# Minibinder variants against Treponema pallidum TP_0599

The target was the uncharacterized protein TP_0599 from Treponema pallidum.

Target sequence: MMQLRCACERVFDIEHETVISLDEHPEFVARIQQGDFLSYQCPACGARIRAEIKTEFVWHAKNVHLLLVPERERLRCLAFCAGMHMSDGDSADFCEPFVLREHQTPVIGYAELADRVAILAWDLNPEIVEAVKFFVLEGAPHLGDKRVSCFFERCVGDTGSRVMELHVYGIREQQTAIMPVPMNVYERVERERGKQAELFEALYVGAYLSYKNVFTDA

Starting binder sequence: MSKFKKDATTFYFPVIFISKNGVEVEVVEFHLPFGGDKKDRLTEKEAKRLAKEILEELKKEHKDNPILQKELDEAIDKVDKMKLN

Structure prediction before any mutation:
């Protein structure tokens, strides 16, 4: 049992599953992308609340165990992945230490979960997609800086003209940019992986993969 | 500014901006820091076609939003008249 707090101040209990199989429930893939997952209705005011609950998604078909890390635990997750010891074992504010198991791949916050699930659903390599996000943003600095958020949404078009549809937030207040990147850019980045070893290493902080890691370490 | 190598490849991508002020399309110059094939580049004609394909897909996704439908139609018309300098 876990408790949620609504904007109306009501606190209520929810039932949640800590481990979910995407192999057994493939319909959840679409729900995650649509924002219909981990969504609860406040019993007092009827508002729907999408909660970021620490949850493992097992997806054997894609050879991955995703761990959704709530956004409020971002710094704990990053510190753990970086091999830094935080004094969280002695803090009265935390009932449990942050732990990432060897087989788990962390995604921090719901938007990163939806992004990674979409990438995997399209049979793309997340490492290559994150590299594409970096090159596109680095190669077009007038679209944004290191503070923008770039997410993969879908592929569009026929095989010979297929594009990756990337959505970019944070360029300007309340503005969304949609960037259709041709798939041959993905394929080129994939071919260059061996020659770009330093970049691909910089995408990671331990097990955590994000294009943003390259910008924050520069 | 990115430090691209001499053999960098330049691409022109259509970027669709959605805001409270409506829908706008700009063709943006991108630089990959390594060599590529000339076929990886989008021409002006290809960039416009791609922008229109994405705008049409957005119309399908938001068919019950008449304000957005009008804004998307206006953006499609502007793409046809767009010029690159």
């Amino acid at each position: 049992m876990m408790q949620l707090r609504c904007a109306c101040e009501r606190v209520f209990d929810i039932e949640h599953e800590t481990v979910i199989s995407l192999d057994e429930h493939p319909e959840f893939v679409a729900r995650i992308q649509q924002g219909d997952f981990l969504s609860y209705q406040c019993p007092a005011c009827g508002a729907r609340i999408r909660a970021e609950i620490k949850t493992e998604f097992v997806w054997h078909a894609k050879n991955v165990h995703l761990l959704l890390v709530p956004e409020r635990e971002r710094l704990r997750c990053l510190a753990f992945c970086a091999g830094m010891h935080m004094s969280d074992g002695d803090s009265a504010d935390f009932c449990e230490p942050f732990v990432l198991r060897e087989h788990q791949t962390p995604v921090i916050g719901y938007a990163e979960l939806a992004d990674r699930v979409a990438i995997l659903a399209w049979d793309l390599n997340p490492e290559i997609v994150e590299a594409v996000k970096f090159f596109v943003l680095e190669g077009a600095p007038h679209l944004g800086d290191k503070r923008v958020s770039c997410f993969f949404e879908r592929c569009v078009g026929d095989t010979g003209s297929r594009v990756m549809e990337l959505h970019v937030y944070g360029i300007r207040e309340q503005q969304t940019a949609i960037m259709p990147v041709p798939m041959n850019v993905y394929e080129r980045v994939e071919r260059e992986r061996g020659k770009q070893a330093e970049l691909f290493e910089a995408l990671y902080v331990g097990a955590y993969l994000s294009y943003k890691n390259v910008f924050t370490d520069a | 500014m990115s430090k691209f190598k001499k053999d960098a490849t330049t691409f022109y991508f259509p970027v669709i901006f959605i805001s409270k002020n409506g829908v706008e399309v700009e063709v943006v110059e991108f630089h990959l820091p390594f060599g590529g094939d000339k076929k990886d580049r989008l021409t002006e004609k290809e960039a416009k076609r791609l922008a229109k394909e994405i705008l049409e897909e957005l119309k399908k996704e938001h068919k019950d939003n008449p304000i957005l439908q009008k804004e998307l139609d206006e953006a499609i018309d502007k793409v046809d008249k767009m010029k690159l300098n």

All structures and binding outcomes described here were computed by a prediction model rather than measured.

## 1. Phe13→Met

Phe13→Met, in the binder's first strand, was predicted to strengthen binding, and this mutant became the parent for subsequent changes. Phenylalanine had rested against target Val181 and Pro182, whereas methionine lay against Met179 and Val181. A flexible hydrophobic chain may fit this nonpolar stretch more easily than a rigid ring.

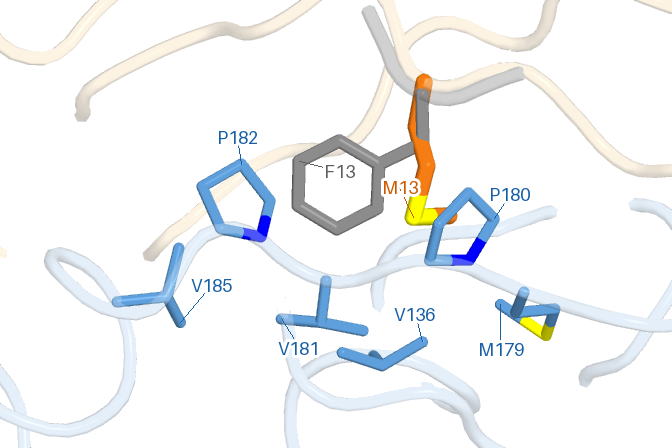
Phe13→Met, with the old side chain in gray, the new one in orange and target residues including Met179, Val181 and Pro182 in blue. The close-ups each come from a single predicted structure, whose polar contacts are dashed; only those that persist from model to model count as bonds in the text.

## 2. Ile54→Val

Ile54→Val, in the binder's first helix, left the prediction about level and was not kept. The shorter side chain still touched target Pro180 but no longer reached Val156, suggesting that this contact was dispensable.

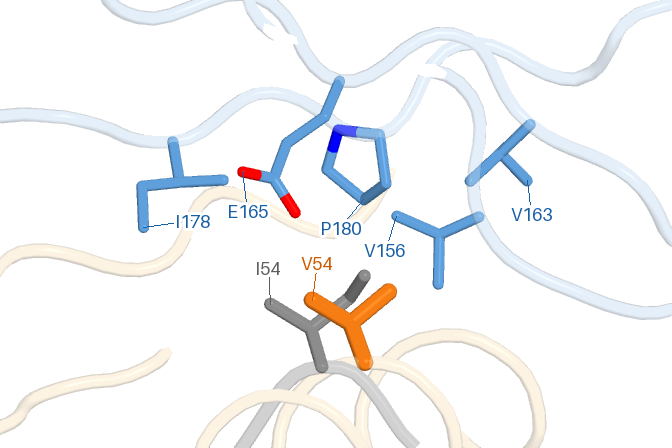
Ile54→Val near target Val156, Val163 and Pro180.

## 3. Lys5→Phe

With Lys5→Phe in the binder's N-terminal loop, the mutant roughly tied with the parent, which was retained. Lysine had no stable partner, while the ring lay on target Phe134, Phe135, Glu138 and Gly139. An aromatic group suits that helical surface, but the extra contact brought no evident advantage.

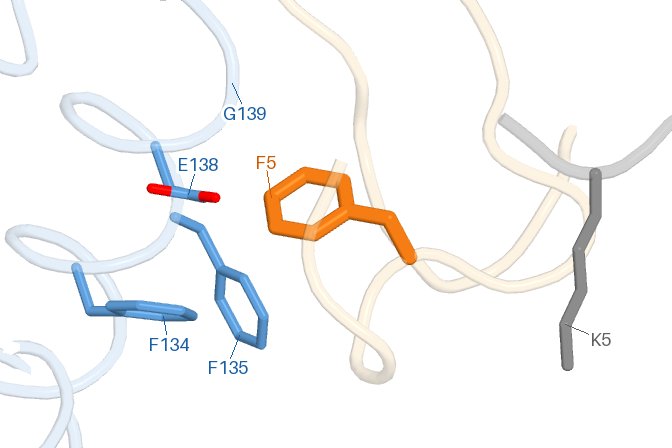
Lys5→Phe beside target Phe134, Phe135, Glu138 and Gly139, with the old binder overlaid on the new pose.

## 4. Leu42→Ile

Leu42→Ile, in a binder loop, made no appreciable difference to the score and was dropped. Both isomers touched target Pro182, which apparently accepted either branching pattern.

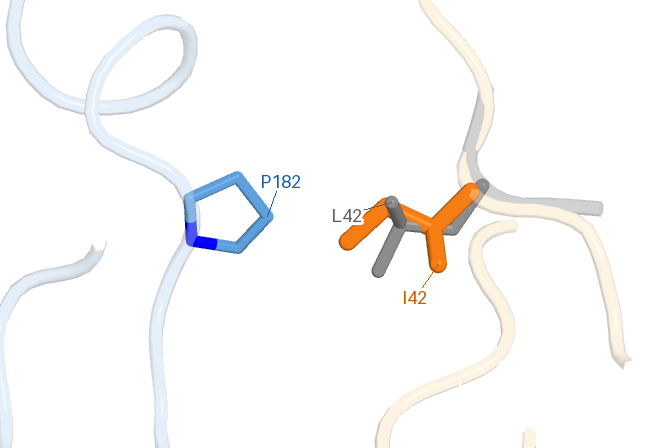
Leu42→Ile next to target Pro182.

## 5. Lys5→Phe and Ile18→Lys

The mutant combining Lys5→Phe and Ile18→Lys came out ahead in the prediction, and both changes were carried forward. Binder Phe5 settled on target Phe135, Glu138 and Gly139, and nearby binder Lys3 gained a salt bridge to target Glu198. In the binder's first strand, position 18 kept its backbone hydrogen bond with target Thr176.

Since Phe5 alone had been neutral, the gain probably came from Lys18 or from the pairing. The unchanged backbone bond did not explain it.

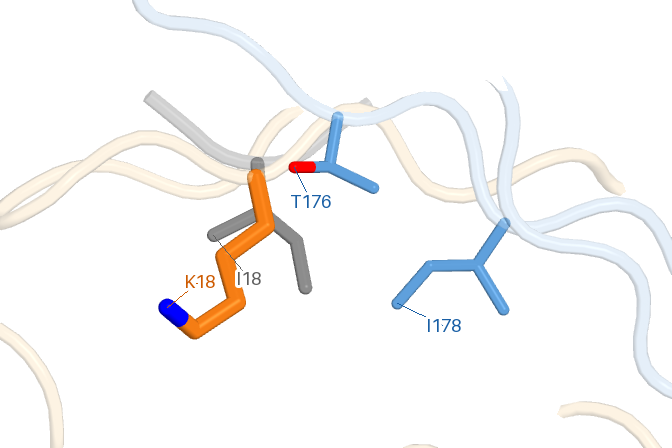
Ile18→Lys beside target Thr176 and Ile178.

## 6. Phe4→Tyr

Phe4→Tyr, in the binder's N-terminal loop, was comparable to the parent by the score and was not adopted. Either ring sat among target Phe134, Glu198, Leu199 and Val214, so the hydroxyl seemed to be tolerated. A new hydrogen bond from the backbone of binder Tyr4 to target Gln196 gave no clear benefit.

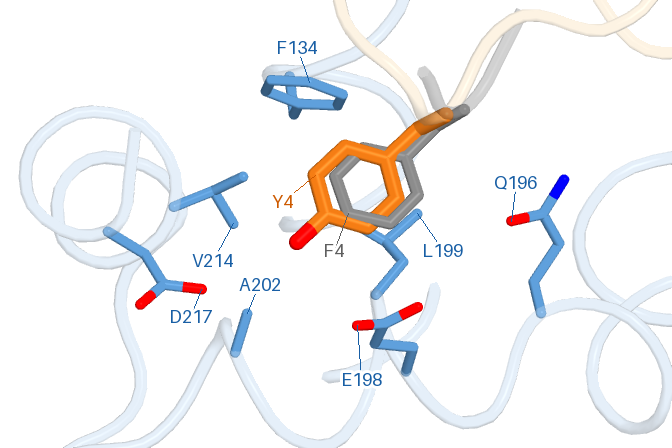
Phe4→Tyr among target Phe134, Gln196, Glu198, Leu199 and Val214.

## 7. Phe4→Tyr and Lys18→Ile

Together, Phe4→Tyr and Lys18→Ile were predicted to weaken binding, and the parent stayed. Binder Tyr4 kept the ring's packing partners, while Ile18 held the backbone bond to target Thr176 and touched target Ile178. Neighboring binder Ile16 lost its own packing against that residue.

Tyr4 alone had been harmless, which pointed to the loss of Lys18. A long chain with a charged tip may suit this position better than a branched, wholly nonpolar one.

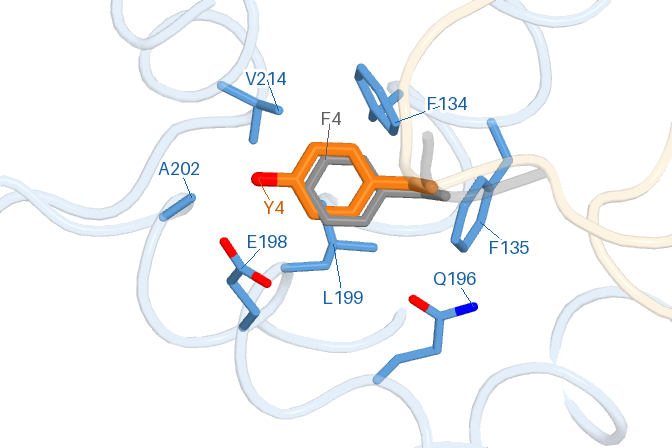
Phe4→Tyr with target Phe134, Glu198, Leu199 and Val214 around it.

## 8. His31→Leu

The prediction was essentially unchanged by His31→Leu in the binder's second strand, so histidine remained. Both residues lay against target Gly139, and the mutant added a hydrogen bond between the two backbones. Such a bond needs no particular side chain, consistent with the tolerance here.

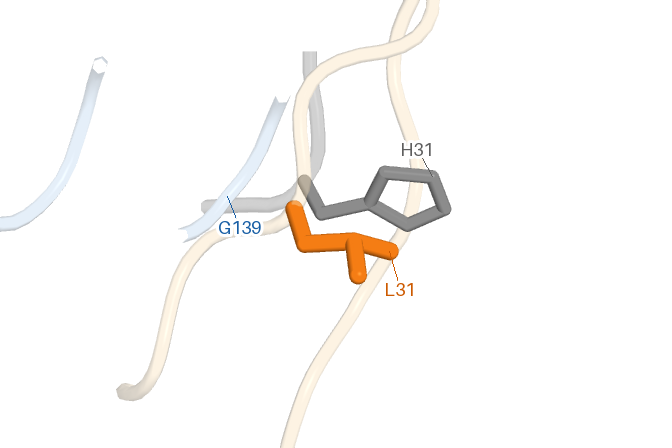
His31→Leu next to target Gly139.

## 9. Val15→Ile

Val15→Ile, in the binder's first strand, finished about even with the parent and was set aside. Valine had touched target Met179, and isoleucine also reached His142 and Ala177. There was evidently room for another methyl group, though no predicted reward for adding it.

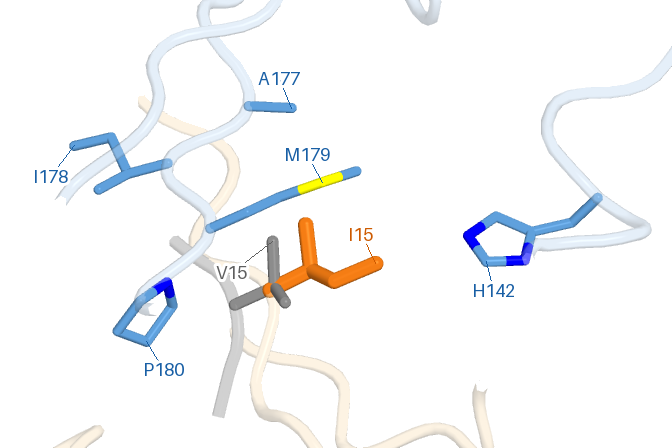
Val15→Ile near target His142, Ala177 and Met179.

## 10. Glu26→Asp

Glu26→Asp, in the binder's second strand, had little effect on predicted binding and was not kept. Both acids formed a salt bridge with target Arg172, so the pairing appeared to tolerate a shorter side chain.

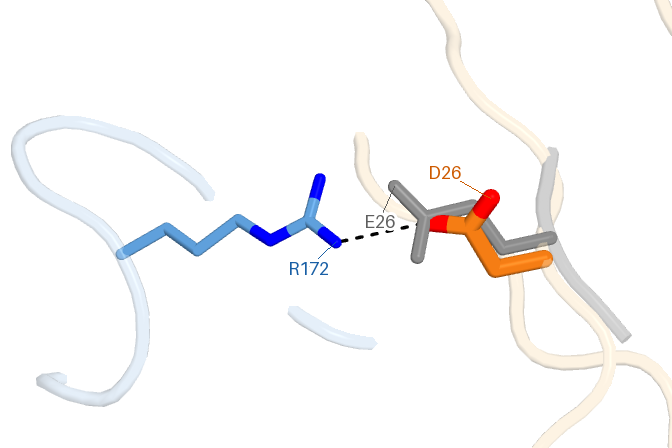
Glu26→Asp beside target Arg172.

## 11. Phe5→Tyr

By the score, the Phe5→Tyr mutant was on a par with the parent, which stayed in place. Tyrosine covered target Phe135, Glu138 and Gly139 as phenylalanine had, suggesting that the shared ring supplied the packing.

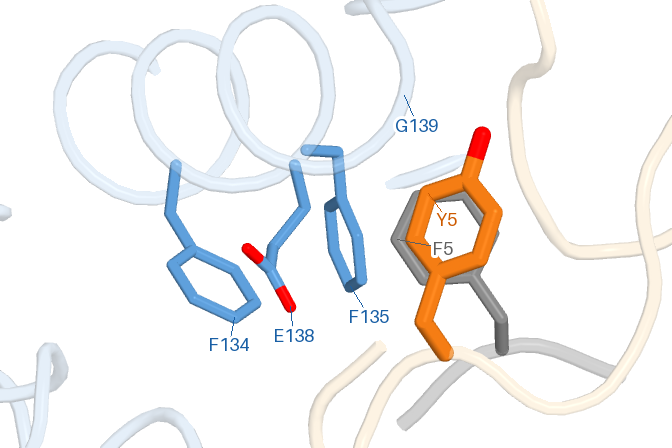
Phe5→Tyr beside target Phe134, Phe135, Glu138 and Gly139.

## 12. Glu53→Leu

Glu53→Leu, in the binder's first helix, was slightly superior by the score and gave the next parent. Glutamate had leaned on target Val156, and leucine extended the contact to Gly157 and Val163. Placing a hydrocarbon instead of a charge beside these valines plausibly accounted for the small gain.

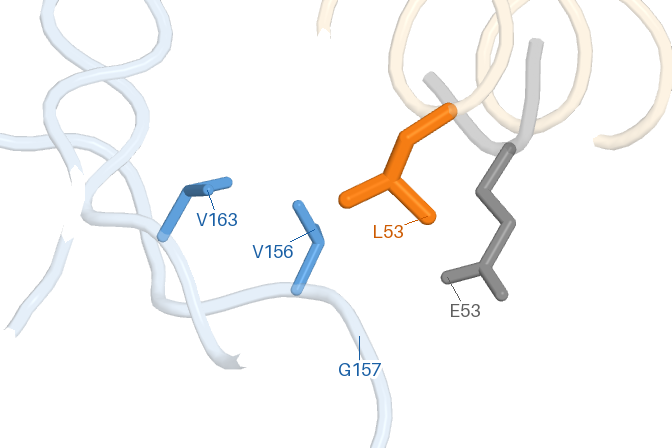
Glu53→Leu near target Val156, Gly157 and Val163.

## 13. Lys18→Ser

The Lys18→Ser mutant came out behind in the prediction and was discarded. Serine preserved the backbone bond to target Thr176 but lost the contact that lysine made with target Ile178 in this parent. Shorter reach may have contributed. However, isoleucine had also touched Ile178 in mutant 7 and fared worse, so packing alone did not explain the preference for lysine.

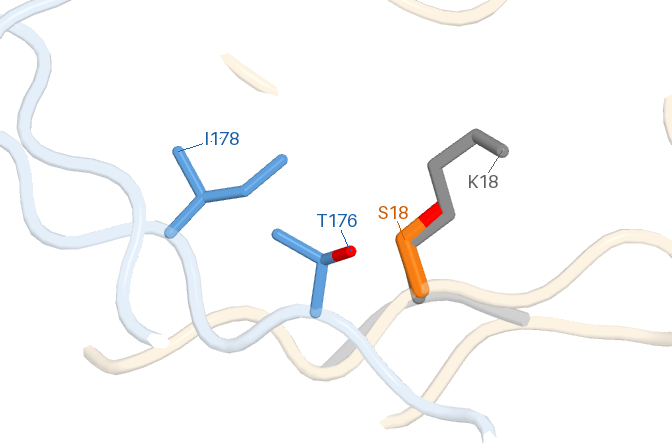
Lys18→Ser beside target Thr176 and Ile178.

## 14. Glu61→Tyr

Glu61→Tyr, in a loop after the binder's first helix, was slightly inferior by the score and was not adopted. The salt bridge to target Arg154 gave way to a hydrogen bond, with the ring against Arg154 and Val156. The binder also shifted, and its Lys3 and Phe4 lost their contacts with target Glu198. These wider losses may have outweighed the new packing.

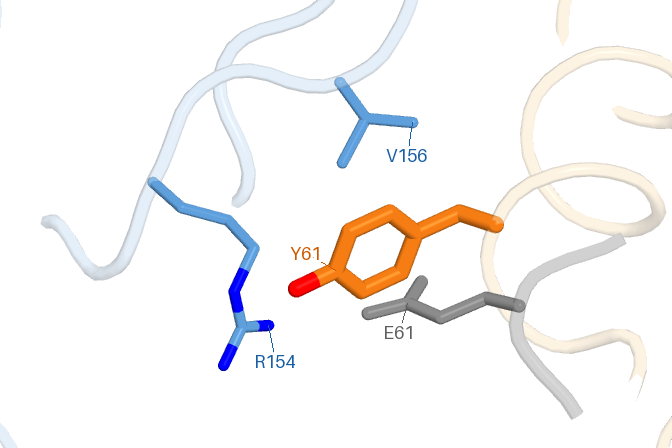
Glu61→Tyr near target Arg154 and Val156, with the old binder overlaid on the new pose.

## 15. Glu61→Pro

Glu61→Pro was predicted to strengthen binding and passed into the parent. Proline gave up the salt bridge to target Arg154 and made no lasting contact of its own, so local contacts did not explain the gain. Its restricted backbone may have steadied the loop. Elsewhere, binder His31 gained contact with target Pro141, and binder Leu32 with target Phe135.

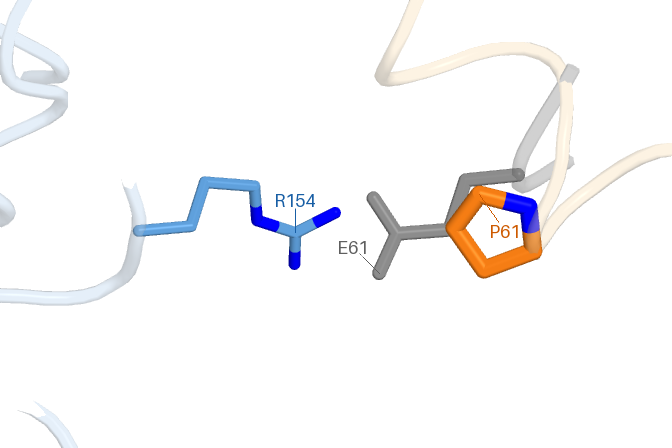
Glu61→Pro shown with target Arg154.

## 16. Ile16→Val

Ile16→Val, in the binder's first strand, fell behind the parent in the prediction and was dropped. The backbone hydrogen bond with target Ile178 survived, but side-chain packing against it disappeared. Valine, one carbon smaller, was probably too short to maintain that hydrophobic contact.

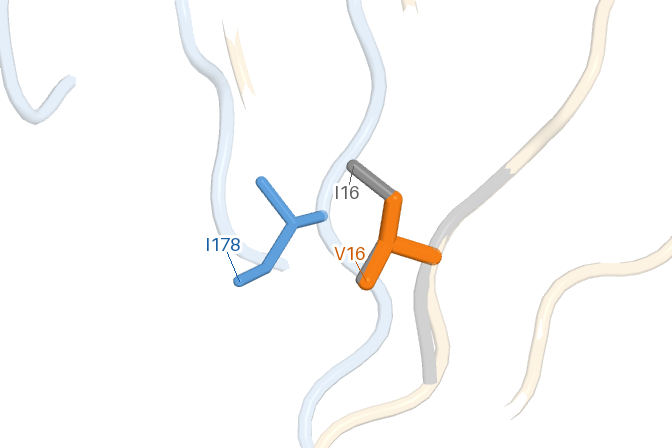
Ile16→Val next to target Ile178.

## The best design and what the target favors

The best design was mutant 15, which combined Lys5→Phe, Phe13→Met, Ile18→Lys, Glu53→Leu and Glu61→Pro. It was far superior to the start by the score, and its interface was predicted with confidence.

Final binder sequence: MSKFFKDATTFYMPVIFKSKNGVEVEVVEFHLPFGGDKKDRLTEKEAKRLAKLILEELKKPHKDNPILQKELDEAIDKVDKMKLN

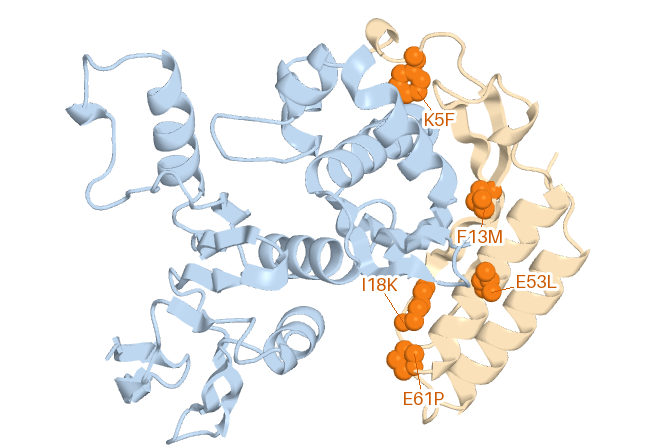
The whole final complex, with the target in pale blue, the binder in pale orange and side chains that differ from the start as orange spheres.

The predictions favored a binder strand paired through the backbone of positions 16 and 18 with target Ile178 and Thr176. Along that strand they preferred flexible methionine at 13, isoleucine at 16 and lysine at 18, although lysine was only tested with Phe5 present.

Hydrophobic contacts carried much of the remaining interface. Binder Phe4 and Phe5 lay around target Phe134, and tyrosine served about as well at either position. Binder Phe30, Leu32 and Phe34 covered target helices, while Leu50 and Leu58 met target Val163 and Ile178, though none of those binder residues was varied. Salt bridges joined binder Lys3 to target Glu198, binder Glu24 and Glu26 to target Arg172, and binder Asp40 to target Arg188.

Proline was favored at binder position 61 and, slightly, leucine at 53, although neither held a steady target contact in the final model. Conservative changes at 15, 26, 42 and 54 offered little. The predictions argued against shortening Ile16, replacing Lys18 with serine or isoleucine, keeping phenylalanine at 13 and, more mildly, placing tyrosine at 61.